The target is a DUF2262 domain-containing protein from Pseudomonadota.

Target sequence: MSLFLRSLLEFLTRDLSGRTWEVRKSHPYFGEMTYYGSRDPEACYWEAELDVPGQPKPIGVAMRGTEEGPEPSEEAFCKQALANIDALFERCQPAFEPVFAECTKLPFPTSWREAFVLDGIDIPAGGEPNGEWCIYYFVEPAGHYFTAHIESGKVTSVLVDG

Starting minibinder sequence: SYRVYIWTREYDRDDPRDYRPRRRWFSFDIDGIEDGDIIYLRLDGVVVPVEIADGWEDEIEVPLDDDRVVSYRIRVVEN

The predicted pose of the binder on its target:
Amino acid sequence: MSLFLRSLLEFLTRDLSGRTWEVRKSHPYFGEMTYYGSRDPEACYWEAELDVPGQPKPIGVAMRGTEEGPEPSEEAFCKQALANIDALFERCQPAFEPVFAECTKLPFPTSWREAFVLDGIDIPAGGEPNGEWCIYYFVEPAGHYFTAHIESGKVTSVLVDG
Amino acid sequence: SYRVYIWTREYDRDDPRDYRPRRRWFSFDIDGIEDGDIIYLRLDGVVVPVEIADGWEDEIEVPLDDDRVVSYRIRVVEN
Repeated sequence: MSLFLRSLLEFLTRDLSGRTWEVRKSHPYFGEMTYYGSRDPEACYWEAELDVPGQPKPIGVAMRGTEEGPEPSEEAFCKQALANIDALFERCQPAFEPVFAECTKLPFPTSWREAFVLDGIDIPAGGEPNGEWCIYYFVEPAGHYFTAHIESGKVTSVLVDG
Repeated sequence: SYRVYIWTREYDRDDPRDYRPRRRWFSFDIDGIEDGDIIYLRLDGVVVPVEIADGWEDEIEVPLDDDRVVSYRIRVVEN
């Protein structure tokens, strides 16, 4: 790539890398958190990892907030979501069923934990109950991740990674 | 008006089933742009052209340190 074309491309490019700088903090609920700052506010977020009873691995959590930390309302949303994991899956299940059938050609499991491993959640901005957010599952018989995109408490789409 | 969604997944290059808790998505609106126009996104040092058209999508992988990979799935939706 010529120096001219590289310069023009950099001028026209929106940078969403989200890892231009880091801030690290310890939080009473979230434990060790990392803030990834970016020149684009939409790419800024906190990450944490939580041990949740009944889950085989820690759950990844992403939150907006500011460099000062996630908002208390985001913490409250996270607590409620993780306290109701089975209910959350039940909300997602109708949207997952056709995708699961297409990917695996298998009947949907009687117990979702037989095929789905909760991987993480991205908390809605400000912890808004009617906001946009995502839940991520690894689906073992499919060999893919299913992402449920949620708006106003309803799954609006399912993304299959891959 | 259009909305661009970006989903990311970080995983082990040699074991894509390896659990990585750091996942995220983000989105933004684009106004005042014509159907079919191209914008450019920089995602972990990779520049990705994105066609602004309802239903356009693409997926890329960017290698990271320590045998890790970040997958990006991009989707454009008309508002």

All structures, and all judgments of whether binding rose, fell or held, were computed rather than measured.

## Round 1

The binder substitutions were Arg3 to Glu, Leu41 to Thr and Leu43 to Tyr. Arg3 had formed a salt bridge with target Glu132, and both leucines lay near target Leu16, Leu41 only grazing it. Our calculations indicated that the set strongly disfavored complex formation. No reliable pose emerged, perhaps partly because Glu3 would repel Glu132.

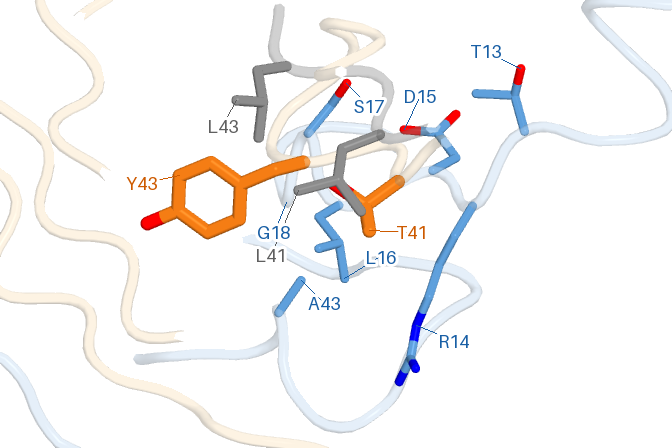
Leu41 to Thr and Leu43 to Tyr overlaid on the parent's pose near target Arg14 and Leu16, with old side chains gray, new ones orange and target residues blue. Here and below, any dashes link polar atoms that lie close in one sampled model; the description keeps to bonds found in a majority of the models.

## Round 2

The parent was still the starting design. Its Arg17, which met target Phe138 and Glu140, became Tyr, and Arg24, which brushed target Asp122 and Tyr136, became Phe. The result was likely a poorer binder. Its placement was uncertain, but removing positive charge near acidic residues may have hurt.

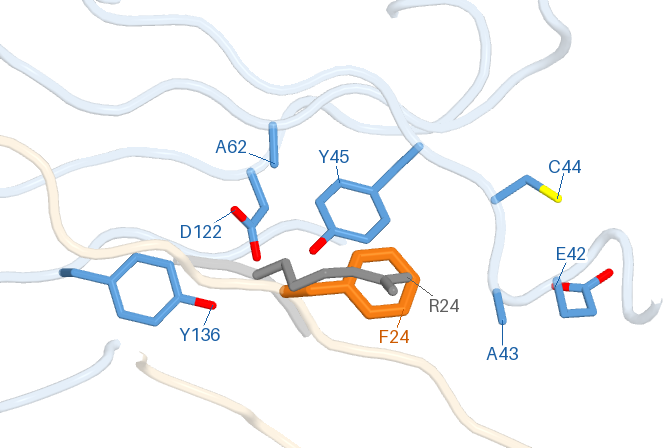
Arg24 to Phe near target Asp122 and Tyr136.

## Round 3

Next came Arg17 to His, Arg23 to His and Trp25 to Phe. Arg23 had scarcely reached the target, whereas Trp25 lay against target Asp122, Glu132, Trp133, Cys134 and His149. These changes greatly increased predicted affinity, and the variant became the parent.

His17 kept the Phe138 contact without the Glu140 salt bridge. His23 hydrogen-bonded to target Asp119 and nestled against Tyr136 and Tyr145, while Phe25 retained much of the tryptophan's packing and added a backbone hydrogen bond to Asp122. Compact rings may have seated this strand better, though no substitution was tested alone.

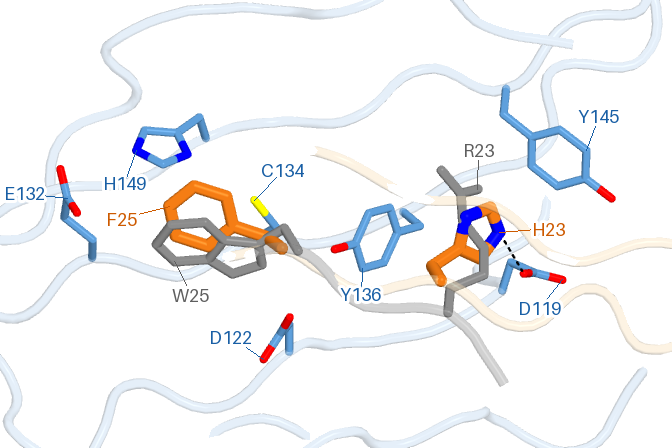
Trp25 to Phe and Arg23 to His among target Asp119, Asp122, Tyr136 and His149.

## Round 4

This round combined Tyr5 to Arg, Phe28 to Leu and Tyr40 to Thr. On the target, Tyr5 had contacted Glu132 and His149, Phe28 had covered Arg14 and Leu16, and Tyr40 had rested on Thr13 while pairing backbones with Arg14. Upon substitution, the modelled complex formed far less readily. With no dependable structure, the responsible change was unclear.

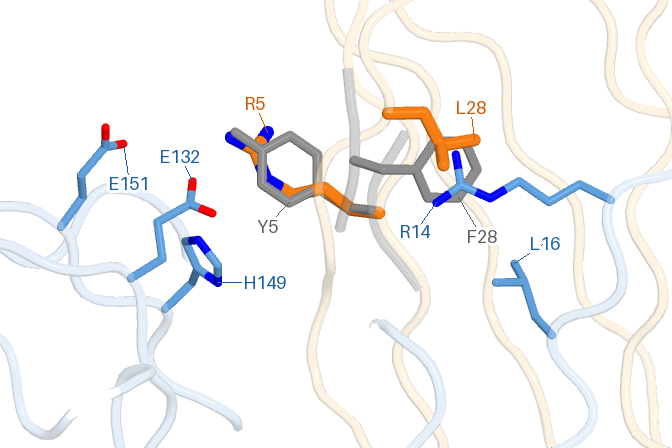
Tyr5 to Arg and Phe28 to Leu overlaid on the parent's pose near target Glu132 and Leu16.

## Round 5

Tyr40 to Thr, beside target Thr13, was tried with Tyr19 to Asp, at a loop position lacking steady target contact. Predicted binding dropped sharply. The binder could not be placed reliably, and the old contacts did not explain the size of the drop.

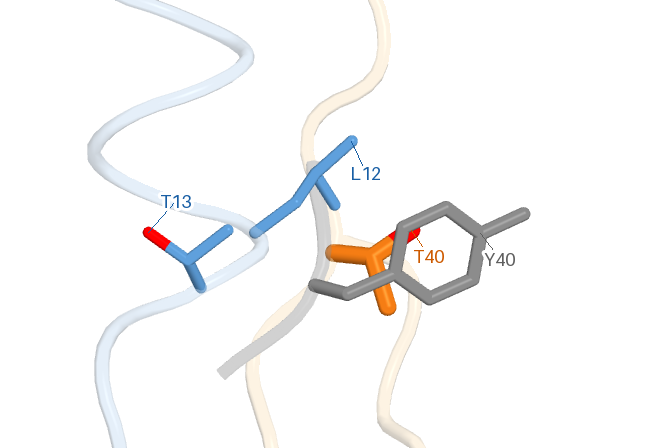
Tyr40 to Thr near target Leu12 and Thr13.

## Round 6

The substitutions were Phe26 to Met, Arg42 to Lys and Leu64 to Gln. Phe26 had touched target Leu16, and Leu64 target Arg19; Arg42 had lain on target Asp15 and bonded to the backbone of Arg14, Leu16 and Ser17. Against the parent, the variant likely lost heavily on binding. No trustworthy pose was found; disturbing several neighboring supports may have been too much.

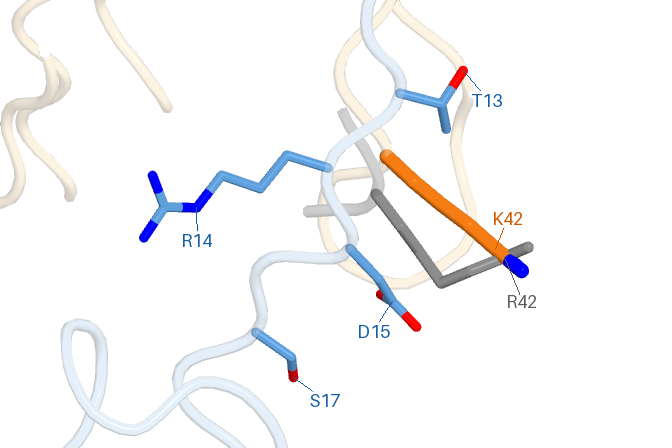
Arg42 to Lys near target Arg14, Asp15 and Ser17.

## Round 7

Phe28 to Leu was tested alone, replacing the ring over target Arg14 and Leu16. Calculations indicated that it strongly disfavored the complex, leaving the pose unresolved. A flat aromatic face can stack against arginine and cover leucine, which a smaller, branched side chain probably did less well. This change could have sufficed for the loss in round 4.

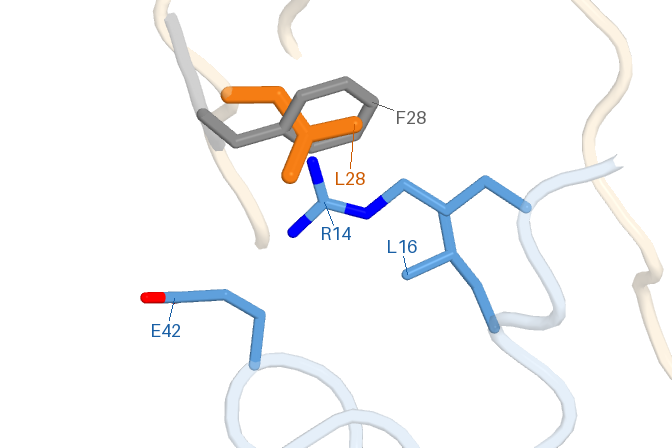
Phe28 to Leu overlaid on the parent's pose near target Arg14 and Leu16.

## Round 8

Ile39 to Val, at a position without lasting target contact, accompanied Tyr40 to Thr, next to target Thr13. This was likely a poorer binder than the parent. Val39 touched target Leu12, and Thr40 paired backbones with Leu12 and Arg14. However, the Thr13 packing vanished, as did hydrogen bonds from binder Arg42 to target Ser17 and binder Arg24 to target Glu42, suggesting a shifted fit.

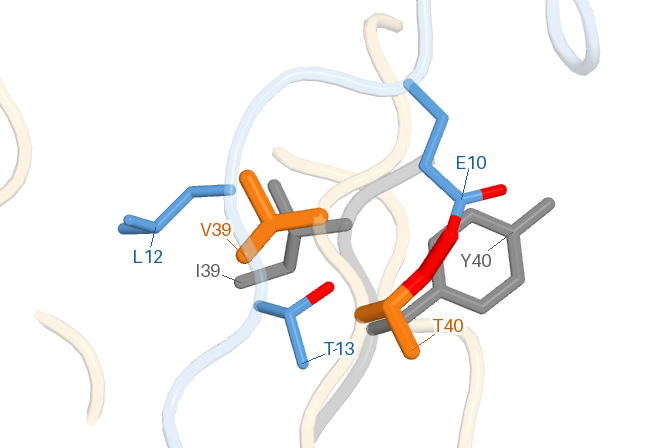
Tyr40 to Thr and Ile39 to Val near target Leu12 and Thr13.

## Round 9

The binder received Pro21 to Thr, Phe28 to Glu and Tyr40 to Glu, at positions touching target Tyr145, Arg14 with Leu16, and Thr13, respectively. Together they greatly decreased predicted affinity. No arrangement was convincing. Although glutamate might pair with Arg14, it probably could not replace aromatic packing.

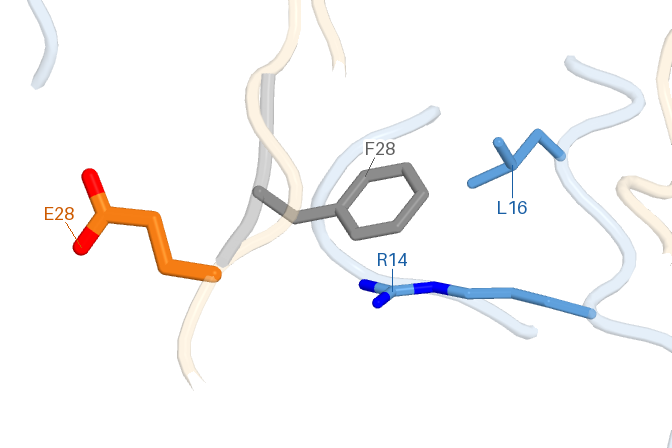
Phe28 to Glu overlaid on the parent's pose near target Arg14 and Leu16.

## Round 10

Phe28 to Leu and Tyr40 to Thr together replaced the rings along target Thr13, Arg14 and Leu16. The complex was predicted to form far less readily. Its geometry was undetermined, as with Leu28 alone.

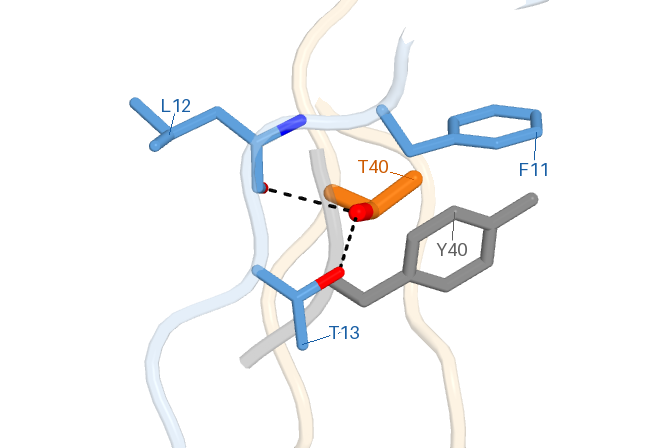
Tyr40 to Thr near target Phe11, Leu12 and Thr13.

## Round 11

Tyr40 to Thr was tried by itself, at the position that met target Thr13 and Arg14. Binding dropped, per the model. Thr40 bonded to the backbone of target Leu12 instead, and binder Arg42 again lost target Ser17. The tyrosine probably helped align the paired strands, showing how a side chain can matter to backbone bonding.

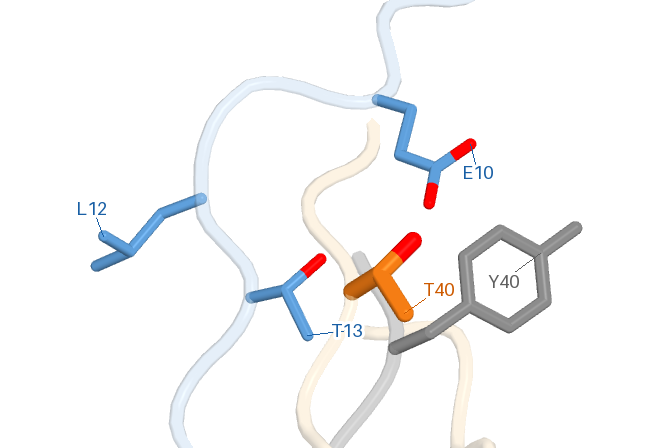
Tyr40 to Thr near target Glu10, Leu12 and Thr13.

## Round 12

Ile6 to Met and Leu41 to Ile altered residues that, respectively, grazed and pressed on target Leu16. Against the parent, the pair likely lost by a wide margin. Met6 reached Leu16, but Ile41 lay on target Arg14 instead, and the bond from binder Arg42 to target Ser17 disappeared. Isoleucine branches closer to the backbone and may have distorted the pairing, although these modest shifts did not fully explain the loss.

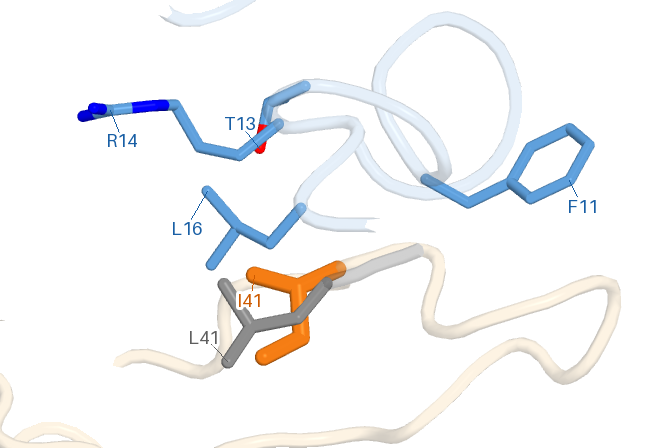
Leu41 to Ile near target Arg14 and Leu16.

## Round 13

Pro21 to Phe changed the contact with target Tyr145, while Tyr72 to Phe changed a residue with no regular target partner. Calculations indicated that the pair strongly disfavored complex formation. No credible pose resulted; proline's rigidity may have been shaping the loop.

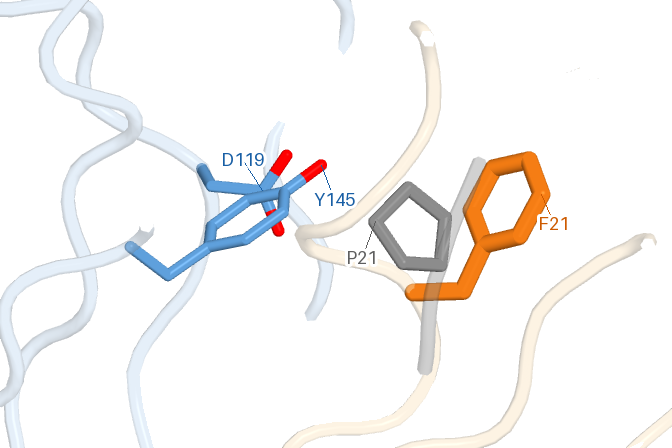
Pro21 to Phe overlaid on the parent's pose near target Asp119 and Tyr145.

## Round 14

Arg3 to Lys and Phe25 to Met changed the salt bridge to target Glu132 and the ring against target Glu132, Cys134 and His149. The variant was likely a poorer binder. Lys3 preserved the salt bridge, but Met25 missed His149, and binder Arg42 lost target Ser17. A flexible chain may have filled this site less well than a ring.

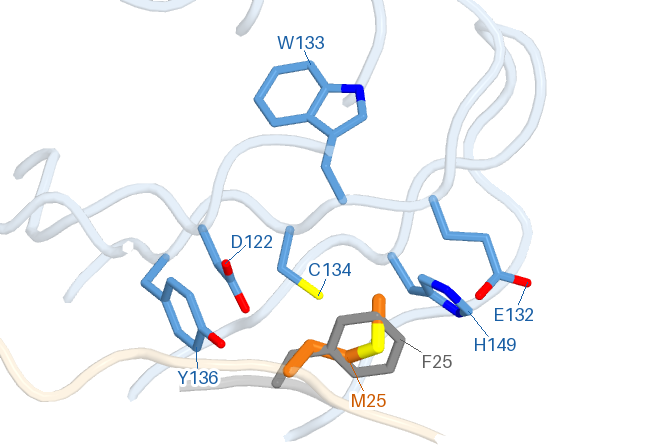
Phe25 to Met near target Glu132, Cys134 and His149.

## Round 15

His17 to Val, Pro21 to Tyr and Arg42 to Tyr replaced residues lying on target Phe138, Tyr145 and Asp15, respectively. They greatly decreased predicted affinity. The pose was too uncertain to single out a cause.

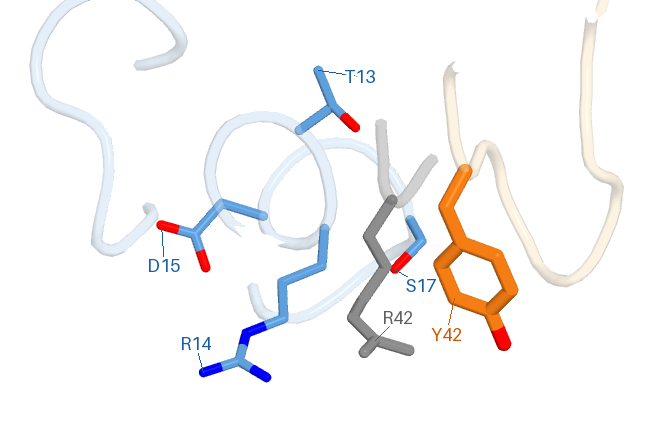
Arg42 to Tyr near target Arg14, Asp15 and Ser17.

## Round 16

Arg20 to Gln was combined with Leu64 to Met. Arg20 had formed a salt bridge with target Glu49, and Leu64 had touched target Arg19. The modelled complex formed far less readily. It had no dependable pose, possibly because neutral glutamine could not maintain the charge pair.

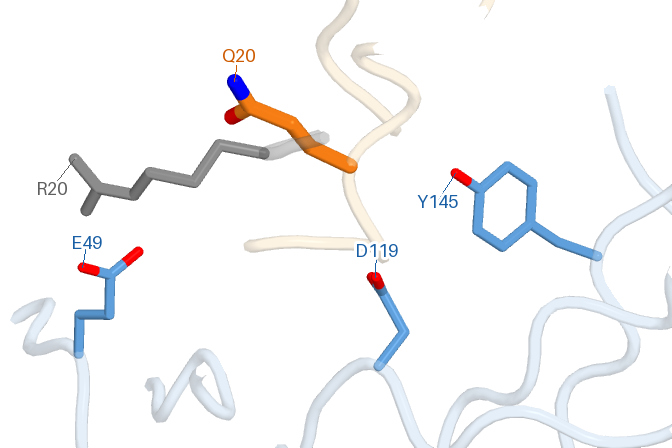
Arg20 to Gln overlaid on the parent's pose near target Glu49.

## Round 17

Tyr5 to Arg and Glu10 to Arg were tried together. Tyr5 had hydrogen-bonded to target Glu132 beside His149, and Glu10 had formed a salt bridge with target Arg19. Predicted binding rose, making this the new parent.

Arg5 kept the His149 contact and formed salt bridges with target Glu132 and Glu151. Arg10 paired with target Glu47 despite the like charge of Arg19 nearby, and binder Arg73 gained a salt bridge to target Asp161. Better charge matching plausibly explained the pair's gain.

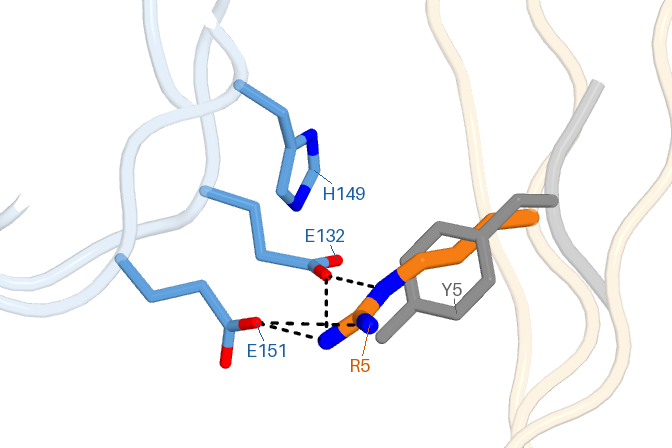
Tyr5 to Arg among target Glu132, His149 and Glu151.

## Round 18

Phe26 to Gln replaced a ring resting on target Leu16 and Glu42. Against the parent, it likely won on binding and was kept. Gln26 hydrogen-bonded to the Glu42 backbone, while binder Arg24 traded hydrogen bonds to the target backbone for a salt bridge with Asp122. An amide probably suited this partly polar spot better than a ring.

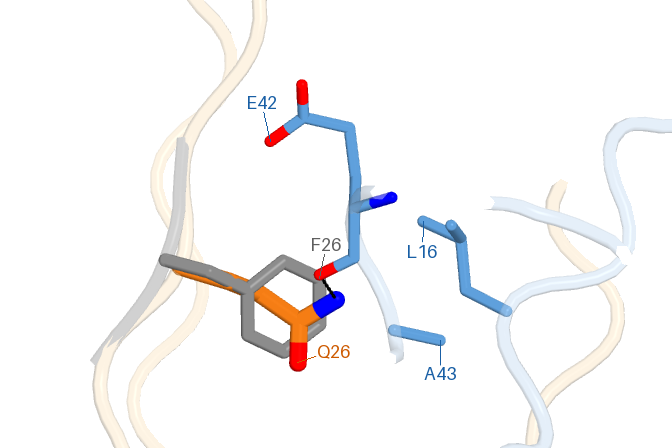
Phe26 to Gln near target Leu16, Glu42 and Ala43.

## What the predictions favor

The best design carried Tyr5 to Arg, Glu10 to Arg, Arg17 to His, Arg23 to His, Trp25 to Phe and Phe26 to Gln. It was predicted to bind far better than the start, with a confidently modelled interface.

Final sequence: SYRVRIWTRRYDRDDPHDYRPRHRFQSFDIDGIEDGDIIYLRLDGVVVPVEIADGWEDEIEVPLDDDRVVSYRIRVVEN

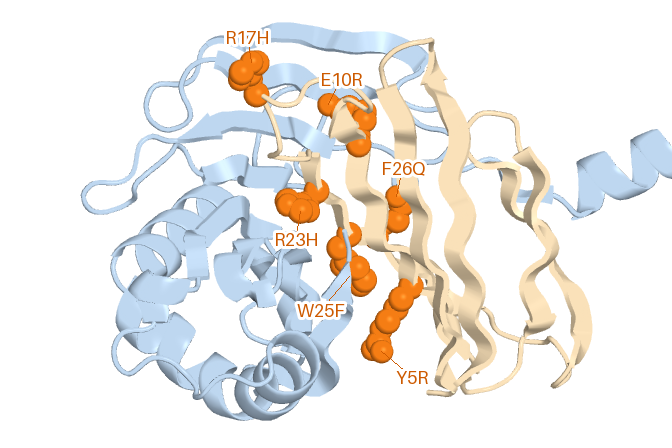
The final complex, with the target pale blue, the binder pale orange and side chains differing from the start as orange spheres.

The predictions favored a binder strand, through Tyr40 and Arg42, paired with the target backbone from Arg14 to Ser17. They supported aromatic rings at binder positions 28 and 40 and an amide at 26, each tested individually.

Combined substitutions suggested compact rings at binder positions 23 and 25, against target Tyr136 and His149. They also favored positive side chains facing the target's acids: binder Arg3 and Arg5 at Glu132, Arg10 at Glu47, and Arg20 at Glu49.

The changes to avoid were shrinking binder Phe28 or Tyr40 and loosening the backbone bond to target Ser17. Replacing binder Pro21, Leu41, Arg42 or Leu64 also accompanied large predicted losses, though only ever alongside other substitutions.